The target is a phage protein from Burkholderiaceae.

Target sequence: MLENLKALHEAIERDMRVKLPTIKRIEAYPRLGQKIETPLIAIELNEFEPGHDDGTGDVPLIARMQARVVFDPIDDGAELAVREVAARVAMVVHGNTWELPITPGKVVQVAEDPFRPQLDTYCVWLVEWTHEFGLGIELDDIPDGRAILWGVDPDTGPDSEGQYWDPGAEGGES

Starting binder sequence: SEEIEKLLKLMQSTSKTFLEVQKKKSKELSKIFLKGMSEAFKLHAELFPGSKLIIRIVPEEEAKKYQ

Computed backbone of the complex, before any changes:
Amino acid sequence: MLENLKALHEAIERDMRVKLPTIKRIEAYPRLGQKIETPLIAIELNEFEPGHDDGTGDVPLIARMQARVVFDPIDDGAELAVREVAARVAMVVHGNTWELPITPGKVVQVAEDPFRPQLDTYCVWLVEWTHEFGLGIELDDIPDGRAILWGVDPDTGPDSEGQYWDPGAEGGES
Amino acid sequence: SEEIEKLLKLMQSTSKTFLEVQKKKSKELSKIFLKGMSEAFKLHAELFPGSKLIIRIVPEEEAKKYQ
Repeated sequence: MLENLKALHEAIERDMRVKLPTIKRIEAYPRLGQKIETPLIAIELNEFEPGHDDGTGDVPLIARMQARVVFDPIDDGAELAVREVAARVAMVVHGNTWELPITPGKVVQVAEDPFRPQLDTYCVWLVEWTHEFGLGIELDDIPDGRAILWGVDPDTGPDSEGQYWDPGAEGGES
Repeated sequence: SEEIEKLLKLMQSTSKTFLEVQKKKSKELSKIFLKGMSEAFKLHAELFPGSKLIIRIVPEEEAKKYQ
């Protein structure tokens, strides 16, 4: 059982900092100003999927993790560098349990990131991977100001941006 | 159908509980959220076998784009 998401995020940050020492910032949910300090690896938990119920009473989840590798295009060689670092991130997460009671990381995508307004002037590559675990009690590492959207497989993932919805929206309830 | 309406209500309450978890940082609310999410996943799987219900976590301002 994974006790909380904080342990997961901290373990990922710690191990990535050790294995990618040339990357200036490696952070979960980084605060981004108007000018982003680069190179950056931004880590977040993007989605929950139903996991395999093993009968323990924990909530069985598959977490889809995201790492965004961000370089300033003004830096010479940034296009190659962002791809090389994304490949290295994929190697770090592949098969990695972070010494936690979770399944080894499974890389599901390494690709140029879909458009995001805060990052639209940067070179950005996305690494996605999954872990499966039973989650205990706390959601304490997710920043304030978040909401959830719901999606239905197979209309999910980065290519399905318009397919998620919020059933609690007053305009959409009937 | 009545069962689909039950699923939508469960998803709605689960979404609201998530927002309260963030505001109050309560272990009790976290349990309610996780239970609500788990029940929604199970009910959806019963109603639509071969399909998975998924939760995405986004900034609130981005969530408004999907309304």

All structures and binding outcomes here are computed predictions, with no experimental measurements behind them.

## Mutant 1: E62L

In the model, E62L renders the binder no more or less sticky toward the target. Position 62 lies in the binder's third helix, where neither glutamate nor leucine makes a lasting target contact, so trading charge for hydrophobicity has little to act on. The starting design remains the baseline.

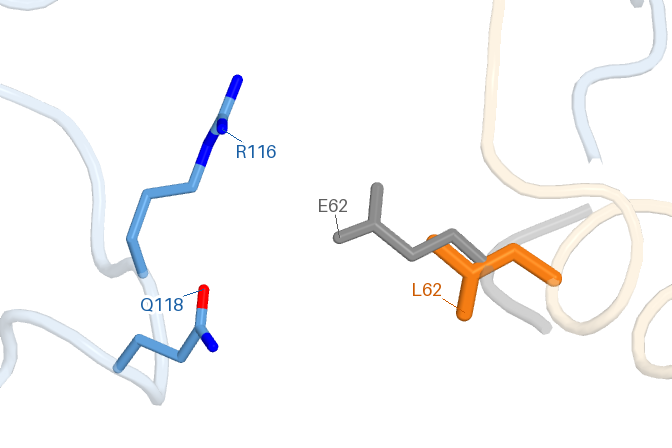
E62L near target R116 and Q118, with the old side chain in gray, the new one in orange and target residues in blue. Each close-up shows one of several predicted models, with close polar atoms joined by dashes; only those that persist from model to model count as bonds in the text.

## Mutant 2: K65H

Compared with the baseline, the binder carrying K65H shows no change in predicted affinity. This position is also in the third helix, and histidine, like lysine, finds no steady partner on the target. The baseline keeps K65.

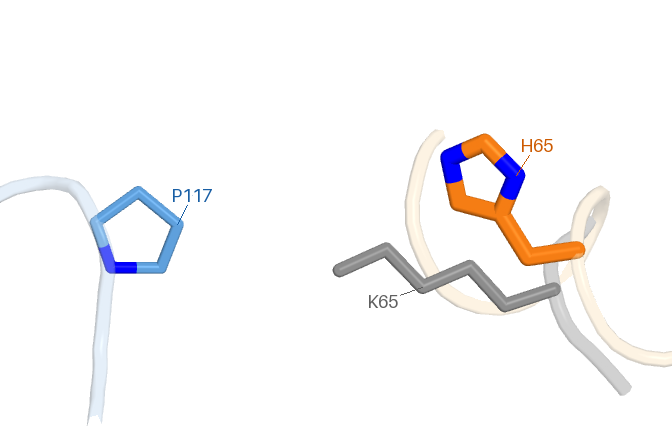
K65H shown with target P117.

## Mutant 3: L19I

The L19I mutant is predicted to be about as able to bind as the baseline. In the binder's first helix, L19 rests against target A147, whereas isoleucine only grazes target R146. The A147 contact seems to matter little, and the replacement is not kept.

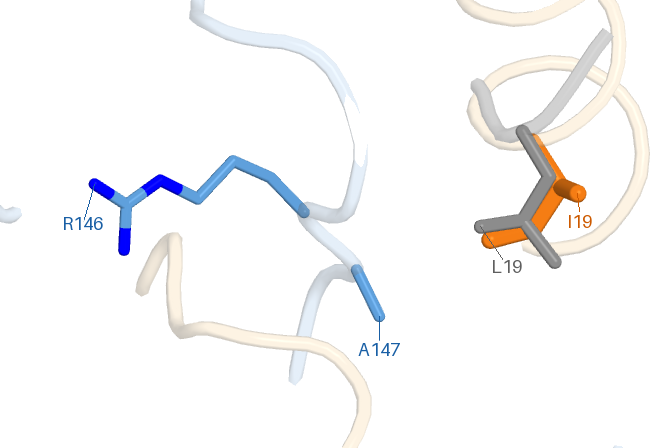
L19I beside target R146 and A147.

## Mutant 4: K52R

K52R leaves the binder's modelled stickiness about the same. K52, in the loop before the binder's strand, touches target P50 and shares a backbone hydrogen bond with target D153. Arginine preserves both and adds salt bridges to target E49 and D153. These bring no clear benefit, perhaps because exposed charges are already well satisfied by water. K52 stays.

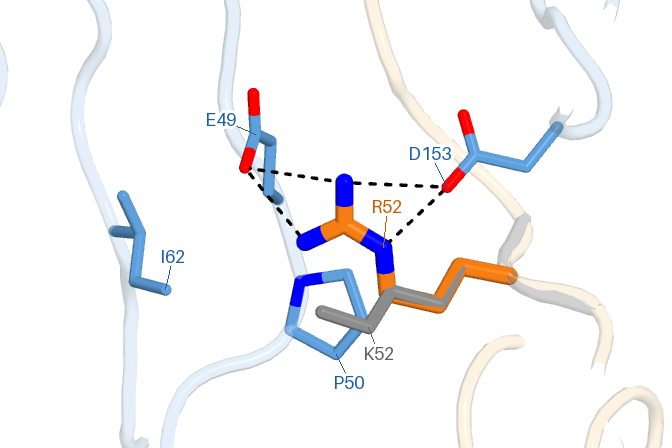
K52R with target E49, P50, I62 and D153.

## Mutant 5: F18I

Relative to the baseline, the binder with F18I shows a loss of predicted affinity. From the first helix, the F18 ring lies against target L139, I142, R146, A147 and I148. Isoleucine reaches only I148. It is still hydrophobic, but probably too short and narrow to cover this largely nonpolar patch. F18 is retained.

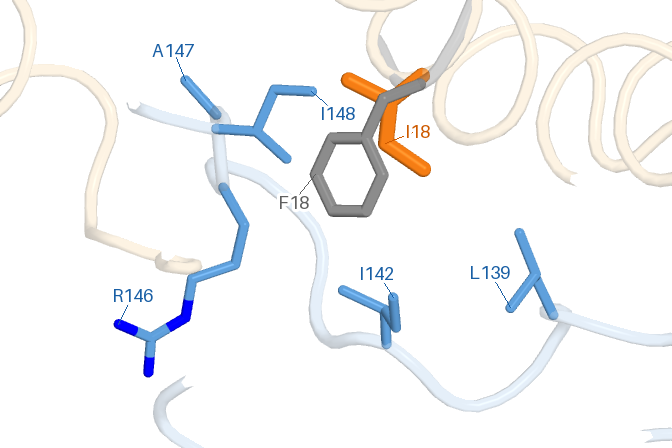
F18I among target L139, I142, R146, A147 and I148.

## Mutant 6: K25N

The K25N mutant is expected to bind about as well as the baseline. K25, in the loop between the binder's first and second helices, forms a salt bridge with target D144. The shorter, neutral asparagine has no stable target contact, while binder S30 comes to touch target E138. The salt bridge appears dispensable, but the replacement offers no advantage and is dropped.

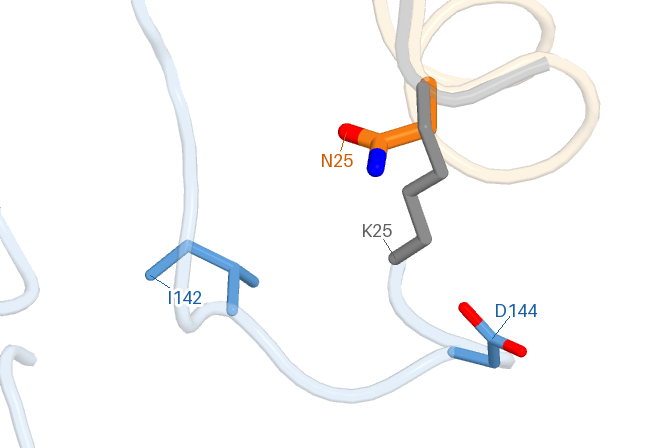
K25N near target I142 and D144.

## Mutant 7: I55V

I55V makes the binder stickier toward the target in the prediction. I55 sits in the binder's strand, hydrogen-bonding backbone to backbone with target F48 and resting against target I148 and W150. Valine keeps all this and also nestles against F48.

The binder's second helix gains contacts too: S30 hydrogen-bonds to the backbone of target L139, L34 meets target L61, and S38 meets target L135. Valine retains the beta-branching that suits a strand, and its smaller size may let the surrounding binder settle closer. This mutant becomes the baseline.

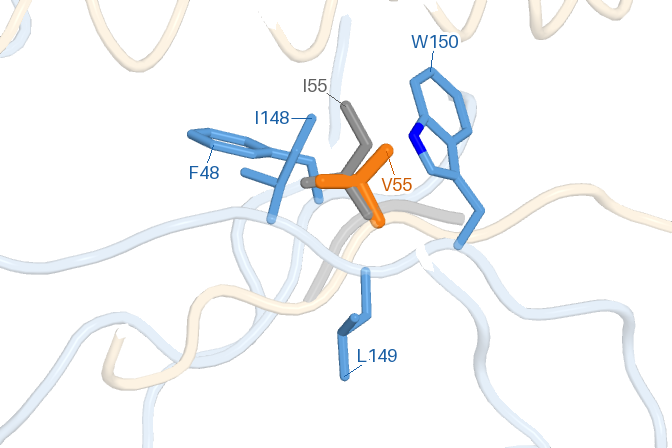
I55V with target F48, I148, L149 and W150.

## Mutant 8: M11P

Against the new baseline, the binder carrying M11P shows a large loss of predicted affinity. M11, in the first helix, lies against target W150, W165 and P167, a ring-lined surface well suited to a flexible, nonpolar side chain. The mutant has no reliably modelled bound position, so its contacts cannot be read. Proline probably both removes this packing and disrupts the helix, since it has no backbone NH to donate. M11 stays.

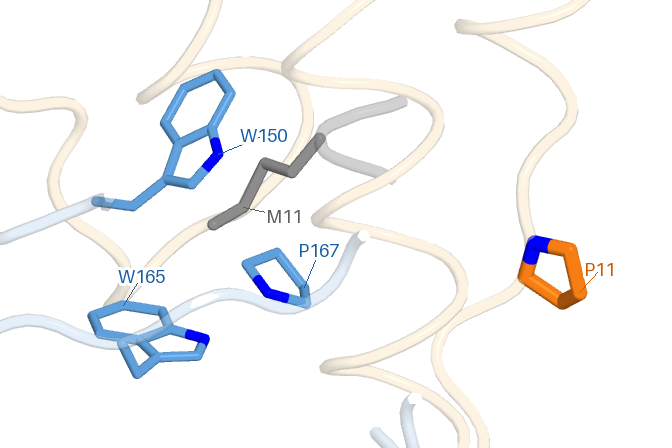
M11P, with the mutant laid onto the earlier design's pose, beside target W150, W165 and P167.

## Mutant 9: I54V

The I54V mutant is predicted to be better able to bind the target. In the binder's strand, I54 touches target E47, E49 and T156 and shares a backbone hydrogen bond with target G151. Valine keeps that bond, gives up E47 and adds close contact with G151 and target Y164. Binder L34 also reaches target F48. A more compact side chain may again allow a snugger fit. The baseline now carries I55V+I54V.

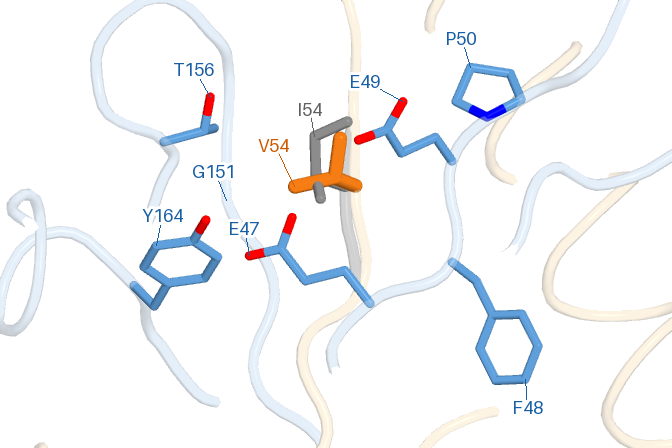
I54V with target E47, F48, E49, P50, G151, T156 and Y164.

## Mutant 10: R56P

In the model, R56P renders the binder far less sticky. R56, in the binder's strand, forms a salt bridge with target E47 and hydrogen-bonds to target Y164 and the backbone of target G157. Proline still touches E47 and Y164 and keeps a backbone hydrogen bond with target L149, but loses all of arginine's polar side-chain interactions.

Elsewhere, binder Q22 lets go of target R146, and binder F33 of target F48. The lost polar network is a likely cause, and proline's constrained backbone may also strain the strand. The replacement is rejected.

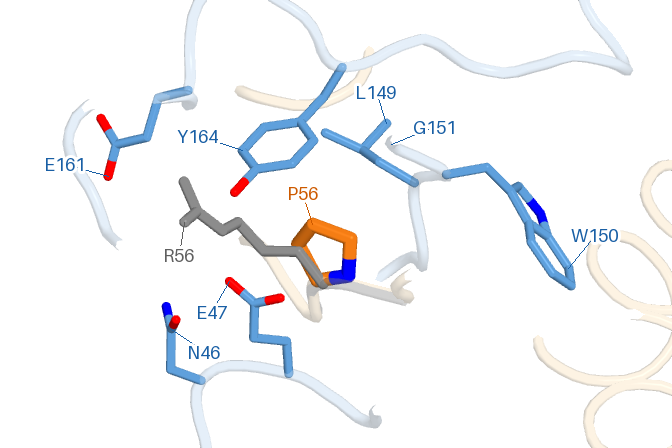
R56P with target N46, E47, L149, W150, G151, E161 and Y164.

## Mutant 11: L34V

Compared with the baseline, the binder carrying L34V shows lower predicted affinity. L34 extends from the second helix into a hydrophobic cluster of target F48, L61, L135, I137 and L139. Valine touches only L135, and binder F33 and V55 both lose contact with F48. A new salt bridge between binder K27 and target E138 does not make up the difference. This site seems to need leucine's reach, and valine is also less comfortable in a helix. L34 is kept.

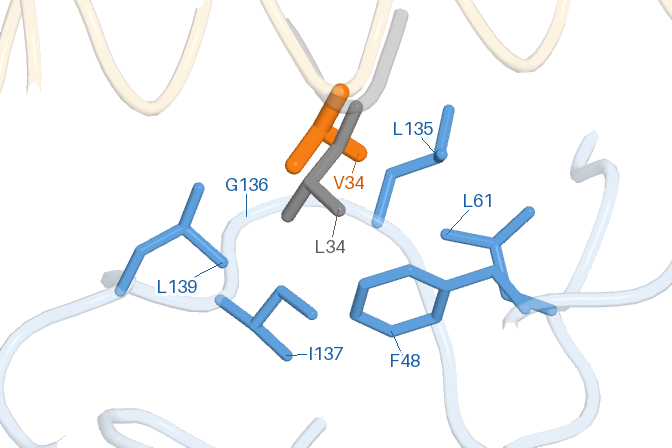
L34V facing target F48, L61, L135, G136, I137 and L139.

## Mutant 12: R56L

The R56L mutant is expected to be less able to bind. Leucine holds the strand's backbone hydrogen bond with target L149 and leans on target N46, L149 and Y164. It cannot supply arginine's salt bridge to target E47 or its hydrogen bonds to target G157 and Y164, and the mutant falls behind even though binder E62 gains a salt bridge with target R116.

The decline is smaller than with proline. Together, the two mutants suggest that arginine's polar interactions matter, with proline adding a backbone penalty. R56 stays.

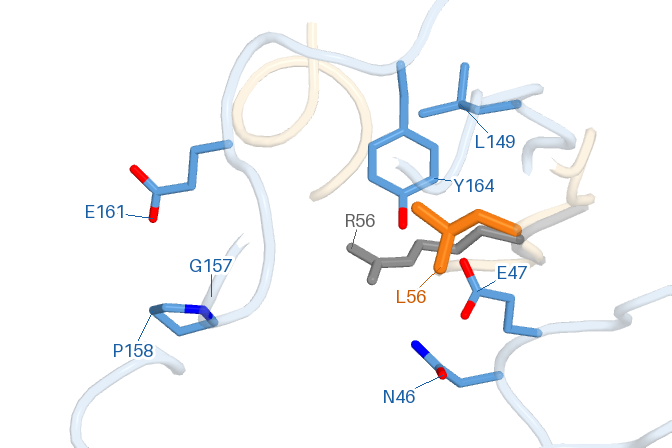
R56L with target N46, E47, L149, G157, P158, E161 and Y164.

## Mutant 13: S30K

S30K is predicted to make the binder much less sticky. In the baseline's second helix, S30 touches target E138 and hydrogen-bonds to the backbone of target L139. Lysine lies along target L139 and D140, losing that bond and forming no salt bridge despite the acidic neighbors. Binder K27 also parts from E138, and binder F33 and L34 from target F48. The long side chain may keep the helix from seating properly. S30 is retained.

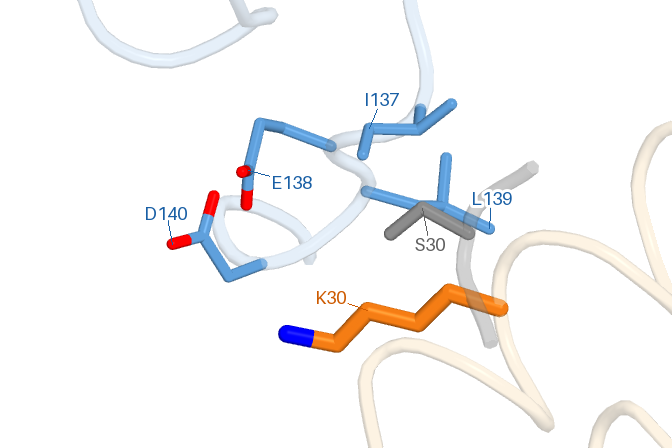
S30K beside target I137, E138, L139 and D140.

## Mutant 14: Y66R

Relative to the baseline, the binder with Y66R shows a gain in predicted affinity. In the baseline, Y66 of the third helix touches only target L149. Arginine maintains that contact and reaches target E161, making a salt bridge with its side chain and a hydrogen bond to its backbone. Its long stem and charged tip appear to suit a hydrophobic residue with an acidic one nearby. Although binder Q22 loses its hydrogen bond to the backbone of target R146, this mutant becomes the baseline.

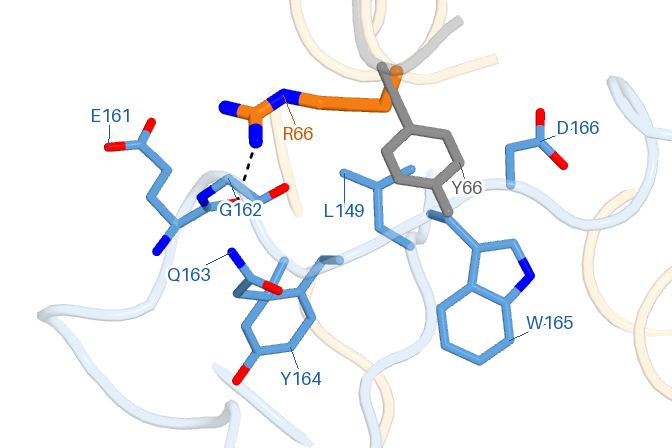
Y66R with target L149, E161, G162, Q163, Y164, W165 and D166.

## Mutant 15: S38N

The S38N mutant is predicted to be less able to bind the target. S38, in the second helix, sits against target L135, whereas asparagine touches target V59 instead. Binder S30 loses its hydrogen bond to target L139, and the polar contacts of binder Q22, K25 and K27 rearrange. A larger polar group may fit poorly among these nonpolar residues, though the mixed contact changes do not single out a cause. S38 stays.

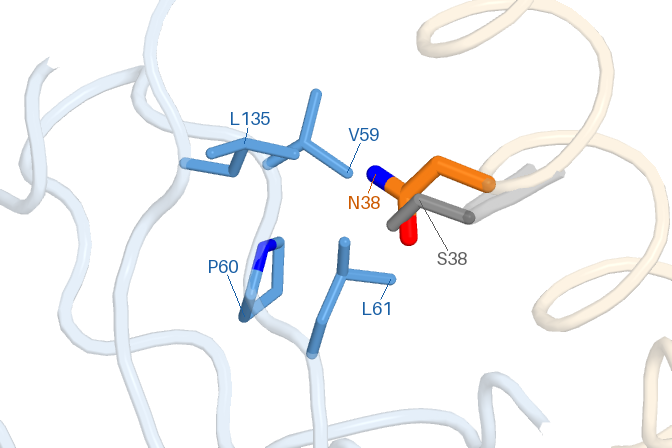
S38N near target V59, P60, L61 and L135.

## The resulting design and what the target favors

The best design carries I54V+I55V+Y66R. It is predicted to bind far better than the starting design, with a confidently modelled interface.

Final binder sequence: SEEIEKLLKLMQSTSKTFLEVQKKKSKELSKIFLKGMSEAFKLHAELFPGSKLVVRIVPEEEAKKRQ

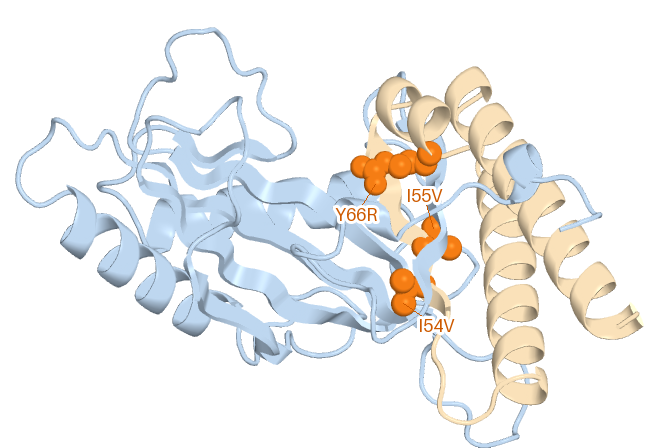
The final complex, with the target in pale blue, the binder in pale orange and the side chains that differ from the start as orange spheres.

The predictions favor a binder strand that pairs its backbone with target N46 and F48 on one side and A147, L149 and G151 on the other. Along it, compact valines do better than isoleucines at binder positions 54 and 55. Arginine is favored at 56, facing target E47, G157 and Y164, and at 66, spanning target L149 and E161.

The binder's helices appear to need nonpolar side chains with enough reach: F18 on the patch around target I142 and I148, L34 in the cluster around target F48 and L61, and probably M11 against target W150 and W165. Small serines are favored at binder positions 30 and 38, where the second helix meets the target.

The predictions argue against proline at 11 or 56, shorter side chains at 18 or 34, bulkier ones at 30 or 38, and loss of the charged group at 56. Binder positions 19, 25, 52, 62 and 65 tolerate the replacements tried, and an extra salt bridge does not by itself ensure better predicted binding.